# Substitutions in an antibody Fv modelled against pseudoazurin

Target, pseudoazurin from Gammaproteobacteria: MKKLAYTLLFTFFTLSTLAEEHVVKMLNAGKEGMMVFEPAVLSIKKGDTVKFVATDVSHNSSSVEGMIPEGADPWVGALSQDIEVTLTKEGVYVYQCTPHNMMAMVGVIKVESSSNLTQVKQRAESYKKTFLMNQERLDNYLSTI

Starting Fv, numbered sequentially along each chain (H: heavy, L: light; unprefixed residues are the target's): VH: DVQLQESGPGLVKPSQSLSLTCTVTGYSISSDSVSNWIRQFPGNKLEWMGYIKSSGSTNYNPSLKSRISITRDTSKNQFFLQLNSVTTEDTATYYCAIKIDFLMYWGQGTLVTVSA VL: DIVLTQSPTIMSVSPGEKVTLTCSASSSVDVFFLYWYQQKPGSSPKVWIYSASKLESGVPARFSGSGSGTSYSLTISSMEAEDAASYFCLQISLPSWTFGGGTKLELK

Modelled complex:
């Protein structure tokens, strides 16, 4: 009886799932062009962590007001520094590099569902008025989720 | 081979409106870009007047906002400046310029004199 | 609005001398929003340096740009006659794009 319980415990240990860490690079240039987060569109599970890595200097990651799920905690990263965020609310999160907003240096995270996508798209019409470059980028990202 | 050419009257009377056309070749103004009007006063001081984006959205220098309008005709690949209620202080060389990514292409400029 | 200050208004330099032109901003400007323009008499301004330090195609390697925040510089390692021109800085932060007053660089 004790040897069988030991074997079952070992078996269940191998089936454990852990919260994942996802890496997003902050880049001067990448696959989507200039001033990008890579990957720019990310789908994750509730409780996963996203690490924004300052691969190139002069970038940060900050959530965009009105473009995250209701009740979600916003974040504001320091310039040229890594930041980790753990996302526990389902929905769509839009974030930016604050100094490079006019270059549409933005990204999108979907946590399990896209229930707030209509609200995010509505806010995006006003938000993207500040873009001087890559003016269709955010709409393209939002169309993929 | 992106080229811009300003056109319009070189002489305007005070209190009238200044109207200029920028004709763009080698790039569509409907493609991701920012189309600008910039002027240079006697004495070489440069002033950004405003822009119209490929989306049609505009942004104007606050000092001109009550008098300026920038519009476009995408079918002719042209954008336009209108400056109302001009005075002799509006005498300048007027440039159109288009920003594509980090680069900016300028027209040759046209001198506009405001004189009675 | 961000005010860009360029001093002196005129600078006279002998051939072969090092030249440093400055552009001071009233508040911080990101390096990607800072441009330098060269203008010769009778011609339109030409982009010379973009993103504070990147040379436009065709610009001689003796030119360089540097700086960040509120202080930017254009340097010519060895003055040549063809470098005599007016040089302007430009910033494109919202809400308005603004130019510096310019420095006229003359050959002594």
């Amino acid at each position: 009886m004790k040897k069988l319980a030991y074997t079952l415990l070992f078996t269940f240990f191998t089936l454990s799932t852990l919260a994942e860490e996802h890496v997003v690079k902050m880049l001067n240039a990448g696959k989507e062009g200039m001033m990008v987060f890579e990957p720019a569109v990310l789908s994750i599970k509730k409780g996963d962590t996203v690490k924004f890595v300052a691969t190139d200097v002069s970038h940060n990651s900050s959530s965009v007001e009105g473009m995250i799920p209701e009740g979600a905690d916003p974040w504001v990263g320091a310039l040229s520094q890594d930041i980790e965020v753990t996302l526990t609310k389902e929905g769509v999160y839009v974030y930016q590099c604050t100094p490079h907003n006019m270059m549409a240096m933005v990204g999108v995270i979907k946590v399990e569902s896209s229930s707030n996508l209509t609200q995010v798209k509505q806010r995006a019409e006003s938000y993207k008025k500040t873009f001087l470059m890559n003016q269709e980028r955010l709409d393209n990202y939002l169309s993929t989720i | 081979d992106v080229q811009l050419q300003e056109s319009g009257p070189g002489l305007v009377k005070p209190s009238q409106s200044l109207s200029l056309t920028c004709t763009v070749t080698g790039y569509s103004i409907s493609s991701d870009s920012v189309s600008n009007w910039i002027r240079q006063f006697p004495g070489n001081k440069l002033e950004w007047m405003g822009y119209i984006k490929s989306s049609g959205s505009t942004n104007y220098n606050p000092s001109l906002k009550s008098r300026i309008s920038i519009t476009r005709d995408t079918s002719k690949n042209q954008f336009f400046l209108q400056l109302n209620s001009v005075t002799t202080e509006d005498t300048a060389t007027y440039y159109c310029a288009i920003k594509i990514d980090f680069l900016m292409y300028w027209g040759q400029g046209t001198l506009v004199t405001v004189s009675a | 609005d961000i005010v860009l200050t360029q001093s002196p208004t005129i600078m006279s330099v002998s051939p072969g001398e090092k030249v440093t032109l400055t552009c001071s901003a009233s508040s911080s400007v990101d390096v990607f929003f800072l441009y330098w323009y060269q203008q010769k008499p009778g011609s339109s301004p030409k982009v010379w340096i973009y993103s504070a330090s990147k040379l436009e195609s065709g610009v001689p390697a003796r030119f360089s740009g540097s700086g960040s925040g509120t202080s930017y510089s254009l340097t010519i390692s060895s003055m040549e006659a063809e470098d005599a021109a007016s040089y302007f800085c430009l910033q494109i932060s919202l809400p308005s794009w603004t130019f510096g007053g310019g420095t006229k660089l003359e050959l002594k």

All structures and changes in binding described here were computed predictions rather than measurements.

## CDR-H1, CDR-H2 and CDR-L3

Carrying H:S55A/L:L94T, the modelled complex appeared less stable than the parent, here the starting Fv. In the parent, H:S55 in CDR-H2 only grazed Q135, while L:L94 in CDR-L3 lay against M102 and T130. The mutant could not be placed reliably on the target, so its contacts were unknown. The shorter, more polar threonine may have covered M102 poorly, but loss of the serine hydroxyl could also have contributed.

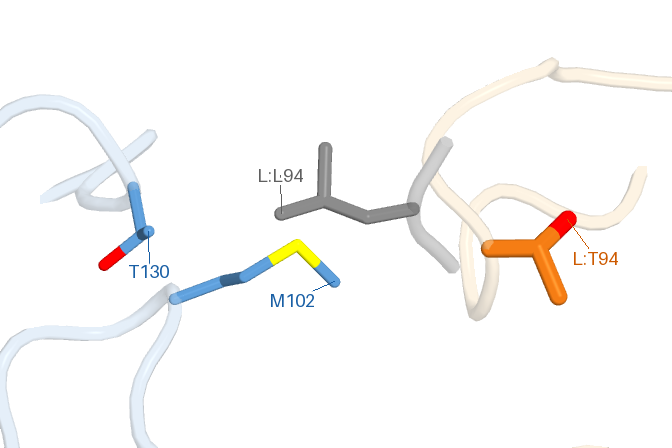
L:L94T beside target M102 and T130, with the old side chain in gray, the new one in orange and target residues in blue. Dashes in these pictures mark polar contacts in a single prediction; the discussion ignores those that don't recur across predictions.

Predicted affinity after H:D32N/L:S93Y stood far below that of the parent. H:D32 in CDR-H1 had hydrogen-bonded to the backbone of N134 and Q135 and to the Q135 side chain, whereas L:S93 in CDR-L3 had only brushed M102. No dependable binding geometry emerged for the mutant. Asparagine lacks the charge that makes aspartate a strong acceptor for backbone amides, and tyrosine needs much more room than serine; either could have been responsible.

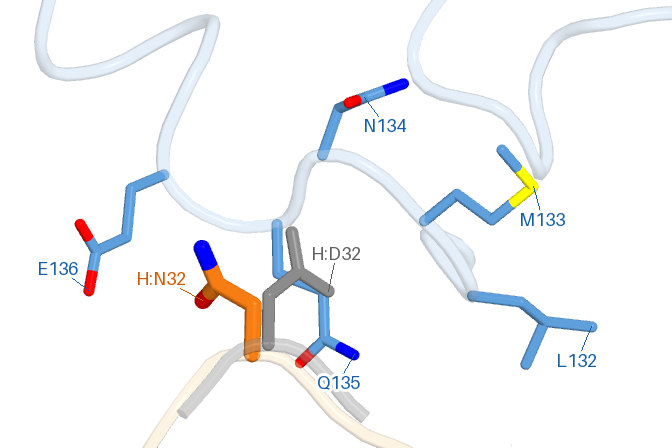
H:D32N, laid onto the parent's pose, with target L132 through E136.

H:K53I, in CDR-H2, was best regarded as neutral for predicted binding, and the parent was retained. The lysine had donated hydrogen bonds to the backbone of K129 and F131 and rested against Q135. Isoleucine gave up these interactions, and H:D32 lost its bond to the Q135 side chain, but both H:I53 and H:S57 now lay against K129. The new packing may have offset the lost polar contacts.

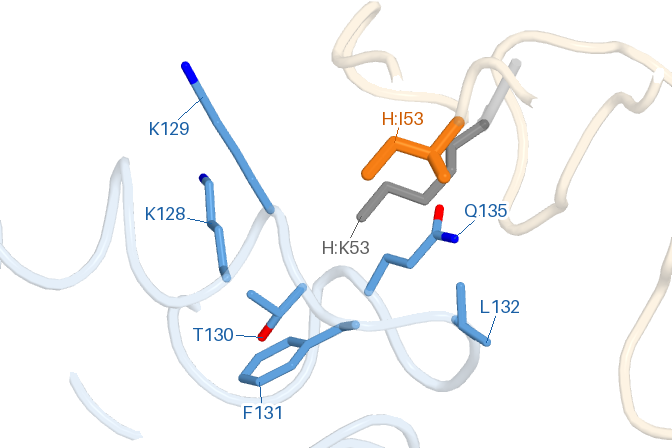
H:K53I with target K128 through L132 and Q135.

Modelling H:S54D/L:L94M suggested far poorer binding to the target. H:S54 in CDR-H2 had formed a hydrogen bond with Q135, and L:L94 had covered M102 and T130. The mutant's position on the target was too uncertain to assign contacts. Aspartate put a charge in place of a small hydroxyl that could both donate and accept, while methionine stayed hydrophobic but was more flexible than leucine. Their effects could not be separated.

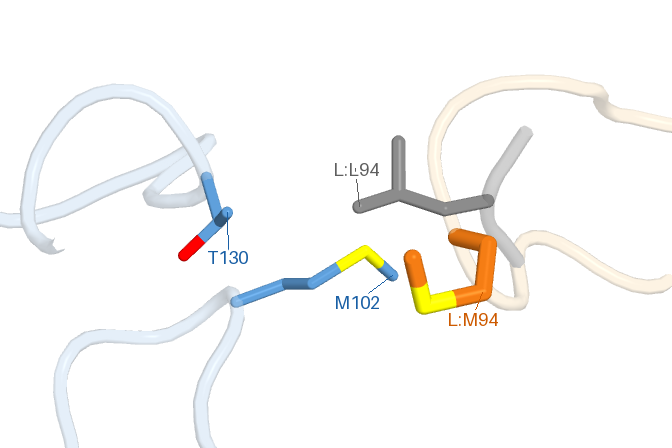
L:L94M with target M102 and T130.

For H:S35Y/H:L103P, the predicted binding outlook was strongly negative. Neither H:S35 in CDR-H1 nor H:L103 in CDR-H3 had touched the target consistently, and the mutant yielded no trustworthy pose. Contacts therefore did not explain the result. A bulky ring or a backbone-constraining proline might have distorted the loops that did meet the target.

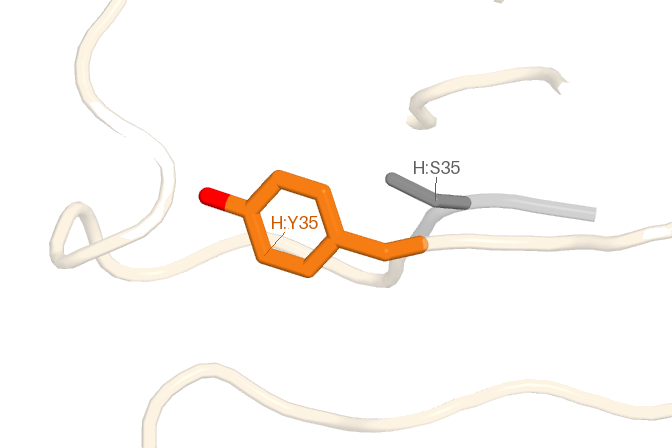
H:S35Y, with no target residue close enough to be drawn.

## The light-chain loops and CDR-H3

With L:D30N/L:S93G, the computed complex appeared more stable than the parent, and this mutant became the new parent. L:D30 in CDR-L1 had hydrogen-bonded to H100; the asparagine instead lay loosely near P99, M102 and M103. Position L:93 only brushed M102 as either serine or glycine. Elsewhere, L:F33 gained contact with M133 and L:L94 lost contact with M102. Removing a charge beside this largely nonpolar patch may have helped, as may a more flexible CDR-L3, but neither substitution was tested alone.

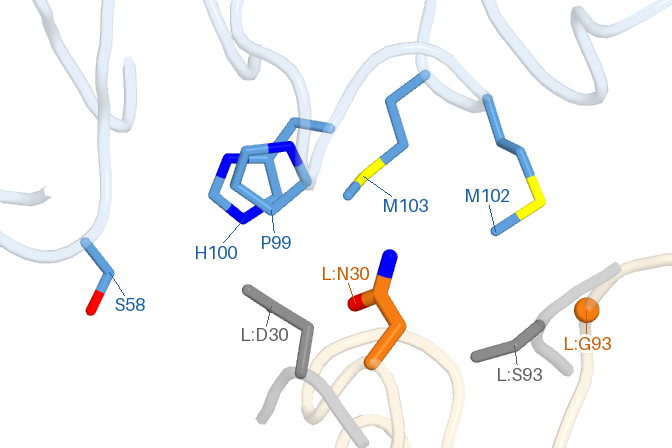
L:D30N/L:S93G with target S58, P99, H100, M102 and M103.

Affinity after H:F102Y/L:F32L was predicted to fall below that of the parent. In CDR-H3, the tyrosine kept the phenylalanine's contacts with M34, M103 and M133. In CDR-L1, L:F32 had spanned M35, H100 and M103, whereas leucine reached only H100. Aromatic faces pair well with methionine side chains, so losing that ring was a plausible cause, although a penalty for placing the tyrosine hydroxyl among methionines was not excluded.

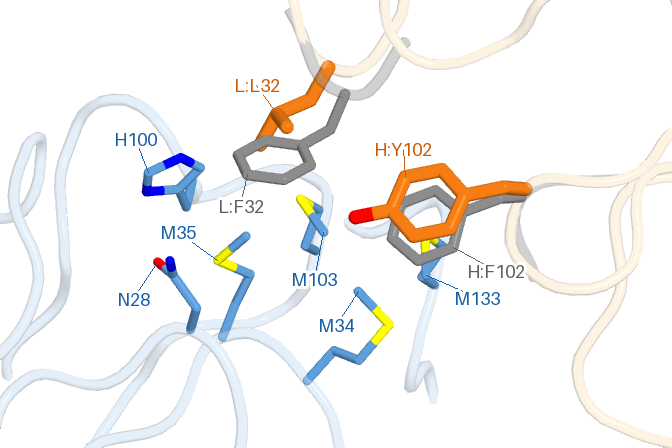
H:F102Y/L:F32L with target residues including M34, M35, H100, M103 and M133.

H:L103D amounted to a downgrade in predicted binding. Neither leucine nor aspartate at this CDR-H3 position made a lasting contact with the target, so the effect was presumably indirect. The leucine may have supported the loop that presented the adjacent H:F102, a role poorly suited to aspartate or to the proline tried earlier.

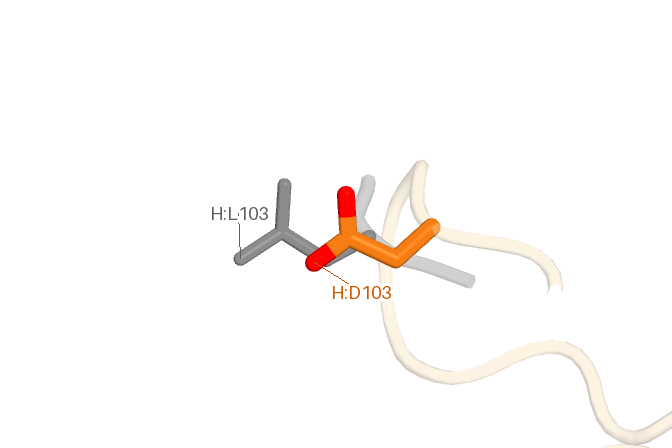
H:L103D, with no target residue near enough to appear.

Evaluation of H:K99Y suggested far better binding in the model, and the substitution was carried forward. The CDR-H3 lysine had scarcely reached L132 and M133, whereas tyrosine packed against both. An uncharged ring probably suited these hydrophobic side chains better than a flexible, charged one. The surrounding interface also shifted: H:S55 gained backbone and side-chain hydrogen bonds with Q135, and H:D101 met M34. In exchange, H:D32 lost its bond to the Q135 side chain, H:F102 left M133 and L:F32 left M35.

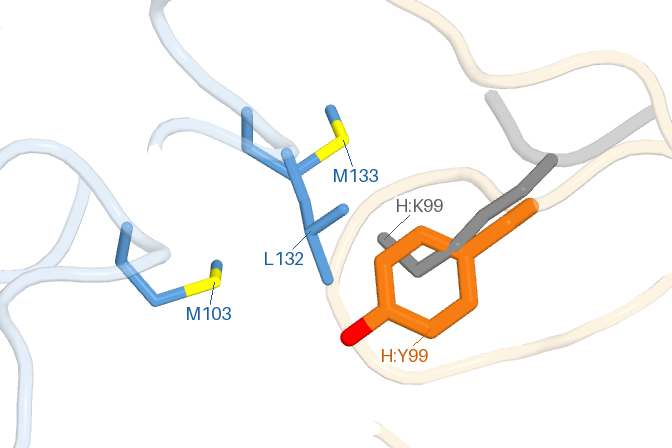
H:K99Y with target M103, L132 and M133.

The computed binding outlook for H:F102V was negative. In the new parent, this CDR-H3 phenylalanine lay against M34, M35 and M103. Valine retained only a glancing contact with M103, and H:Y99 also lost L132. The short, branched side chain was probably unable to span the methionine cluster, which may in turn have loosened the nearby packing.

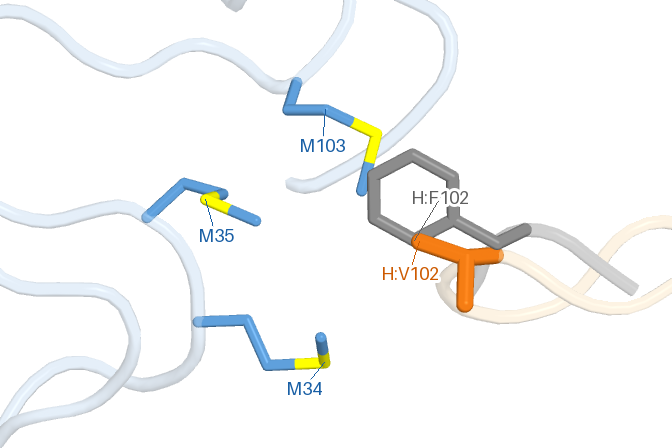
H:F102V with target M34, M35 and M103.

## The heavy-chain loops around Q135

Carrying H:S33G/L:S96A, the predicted complex appeared far less stable than the parent. H:S33 in CDR-H1 had bonded to Q135 through its backbone, while L:S96 in CDR-L3 had made no persistent target contact. The mutant could not be docked with any certainty. Glycine could in principle have made the same backbone bond, so any harm from it may have come from a floppier loop. The lost L:S96 hydroxyl might equally have mattered within the Fv.

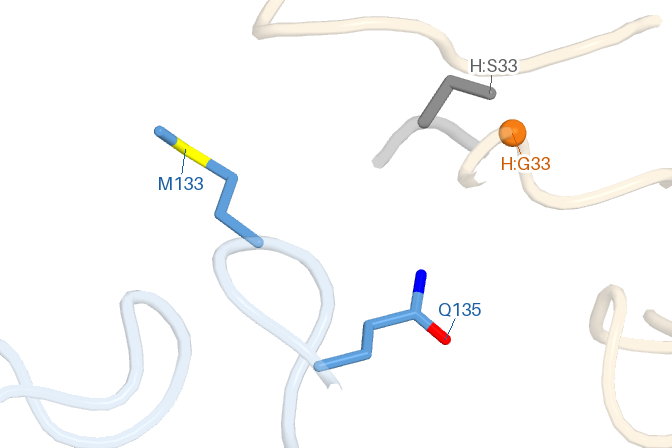
H:S33G with target M133 and Q135.

Expected affinity after H:S54A/H:F102L stood below that of the parent. H:S54 had engaged Q135 through both backbone and side-chain hydrogen bonds, whereas alanine hardly reached it. The neighbouring H:S55 lost its bonds to Q135 too, although H:D32 regained one. In CDR-H3, leucine kept M103 and picked up M133 but gave up M34 and M35, while H:Y99 lost M133. Both the polar network and the methionine packing were thus altered, and either could have accounted for the decline.

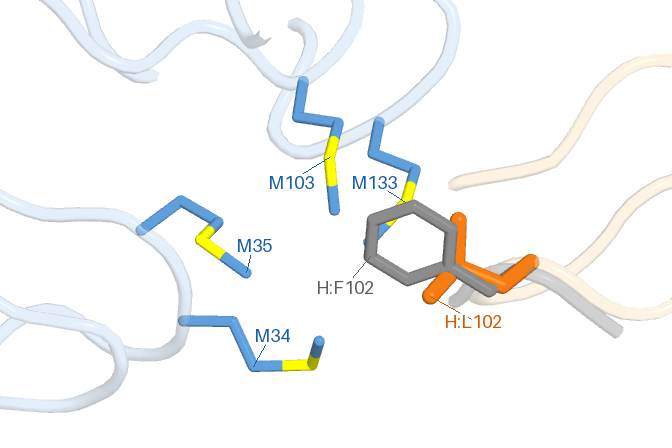
H:F102L with target M34, M35, M103 and M133.

H:D32L/H:S33T, in CDR-H1, represented a large downgrade in predicted binding. H:D32 had rested against M133 and bonded to the backbone of N134 and Q135, with the H:S33 backbone also holding Q135. No reliable arrangement was found for the mutant. Leucine has no side-chain acceptor to replace the carboxylate, and the branched threonine may have strained the loop. The result was consistent with a preference for aspartate at H:32 but did not isolate it.

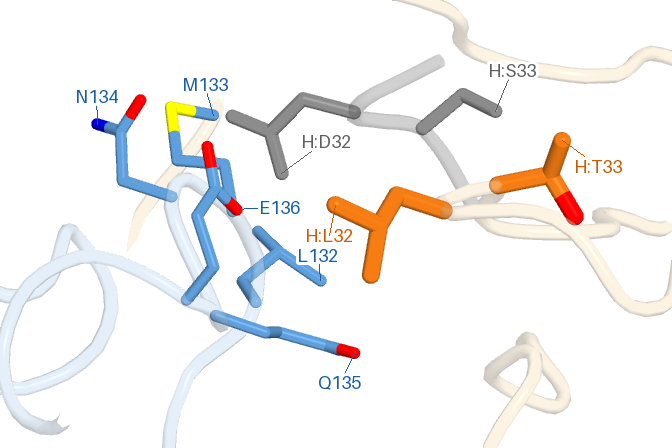
H:D32L/H:S33T with target L132 through E136.

## Contacts with M133 and M102

Modelling H:I100L/L:P95E pointed to better binding, and both substitutions entered the parent. In CDR-H3, isoleucine had only skimmed M133, whereas leucine settled against it, perhaps because it branches farther from the backbone. Position L:95 in CDR-L3 stayed clear of the target as either proline or glutamate, yet L:I92 and L:L94 both gained contact with M102. Removing the proline may have let that loop relax toward the target. The gain could not be assigned to either substitution alone.

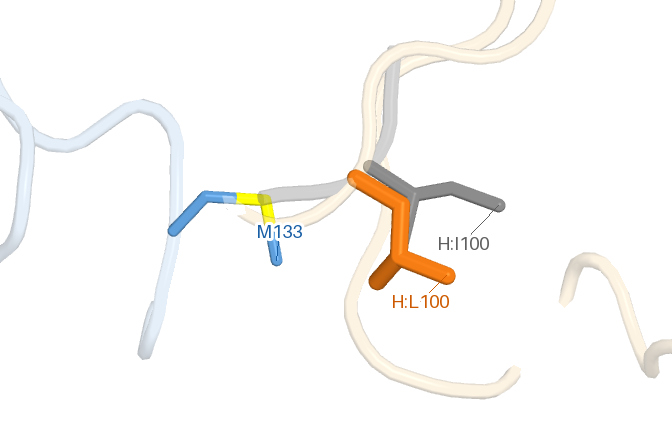
H:I100L with target M133.

For H:S55D/L:L94F, the predicted binding outlook was neutral, and the parent was kept. Aspartate in CDR-H2 lost the serine's hydrogen bonds and only grazed Q135. Phenylalanine in CDR-L3 kept T130 but not M102, and both H:Y99 and L:W97 lost contact with L132. The contacts did not explain why these losses carried no apparent cost.

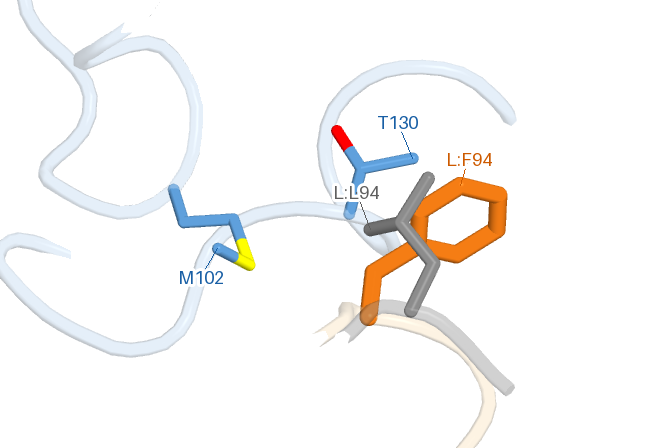
L:L94F with target M102 and T130.

## The resulting interface

The best design overall combined H:K99Y/H:I100L with L:D30N/L:S93G/L:P95E. It was predicted to bind far better than the starting Fv, and its interface was modelled with confidence.

Final Fv: VH: DVQLQESGPGLVKPSQSLSLTCTVTGYSISSDSVSNWIRQFPGNKLEWMGYIKSSGSTNYNPSLKSRISITRDTSKNQFFLQLNSVTTEDTATYYCAIYLDFLMYWGQGTLVTVSA VL: DIVLTQSPTIMSVSPGEKVTLTCSASSSVNVFFLYWYQQKPGSSPKVWIYSASKLESGVPARFSGSGSGTSYSLTISSMEAEDAASYFCLQIGLESWTFGGGTKLELK

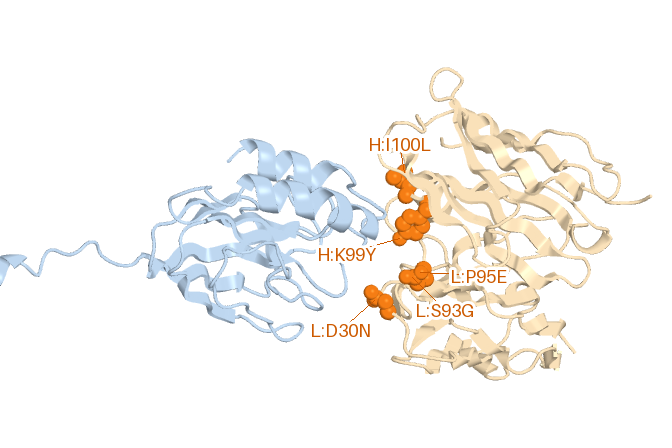
The whole final complex, with the target in pale blue, the Fv in pale orange and side chains that differ from the start as orange spheres.

The predictions favored aromatic and aliphatic side chains over the target's methionine-rich loops. The clearest evidence came from single substitutions: tyrosine was preferred to lysine at H:99, against L132 and M133, and phenylalanine to valine at H:102, against M34, M35 and M103. H:L100 added cover on M133. H:V34, H:Y51 and L:W97 surrounded L132, and L:F33, L:I92 and L:L94 covered M102, although of these six only L:L94 was varied. Near P99 and H100, the favored design kept an aromatic L:F32 and an uncharged L:N30, which bonded to the P99 backbone.

Around N134 and Q135, the predictions favored small polar residues: aspartate at H:32 and serine at H:33 and H:54, with the caveat that each was changed only alongside another position. H:53 accepted isoleucine despite losing hydrogen bonds, and H:S55D/L:L94F was tolerated as a pair. The changes to avoid, according to the models, were shrinking the phenylalanines at H:102 and L:32, disturbing the CDR-H1 contacts with N134 and Q135, and replacing the hydrophobic H:L103 with a charged residue, even though it lay away from the target.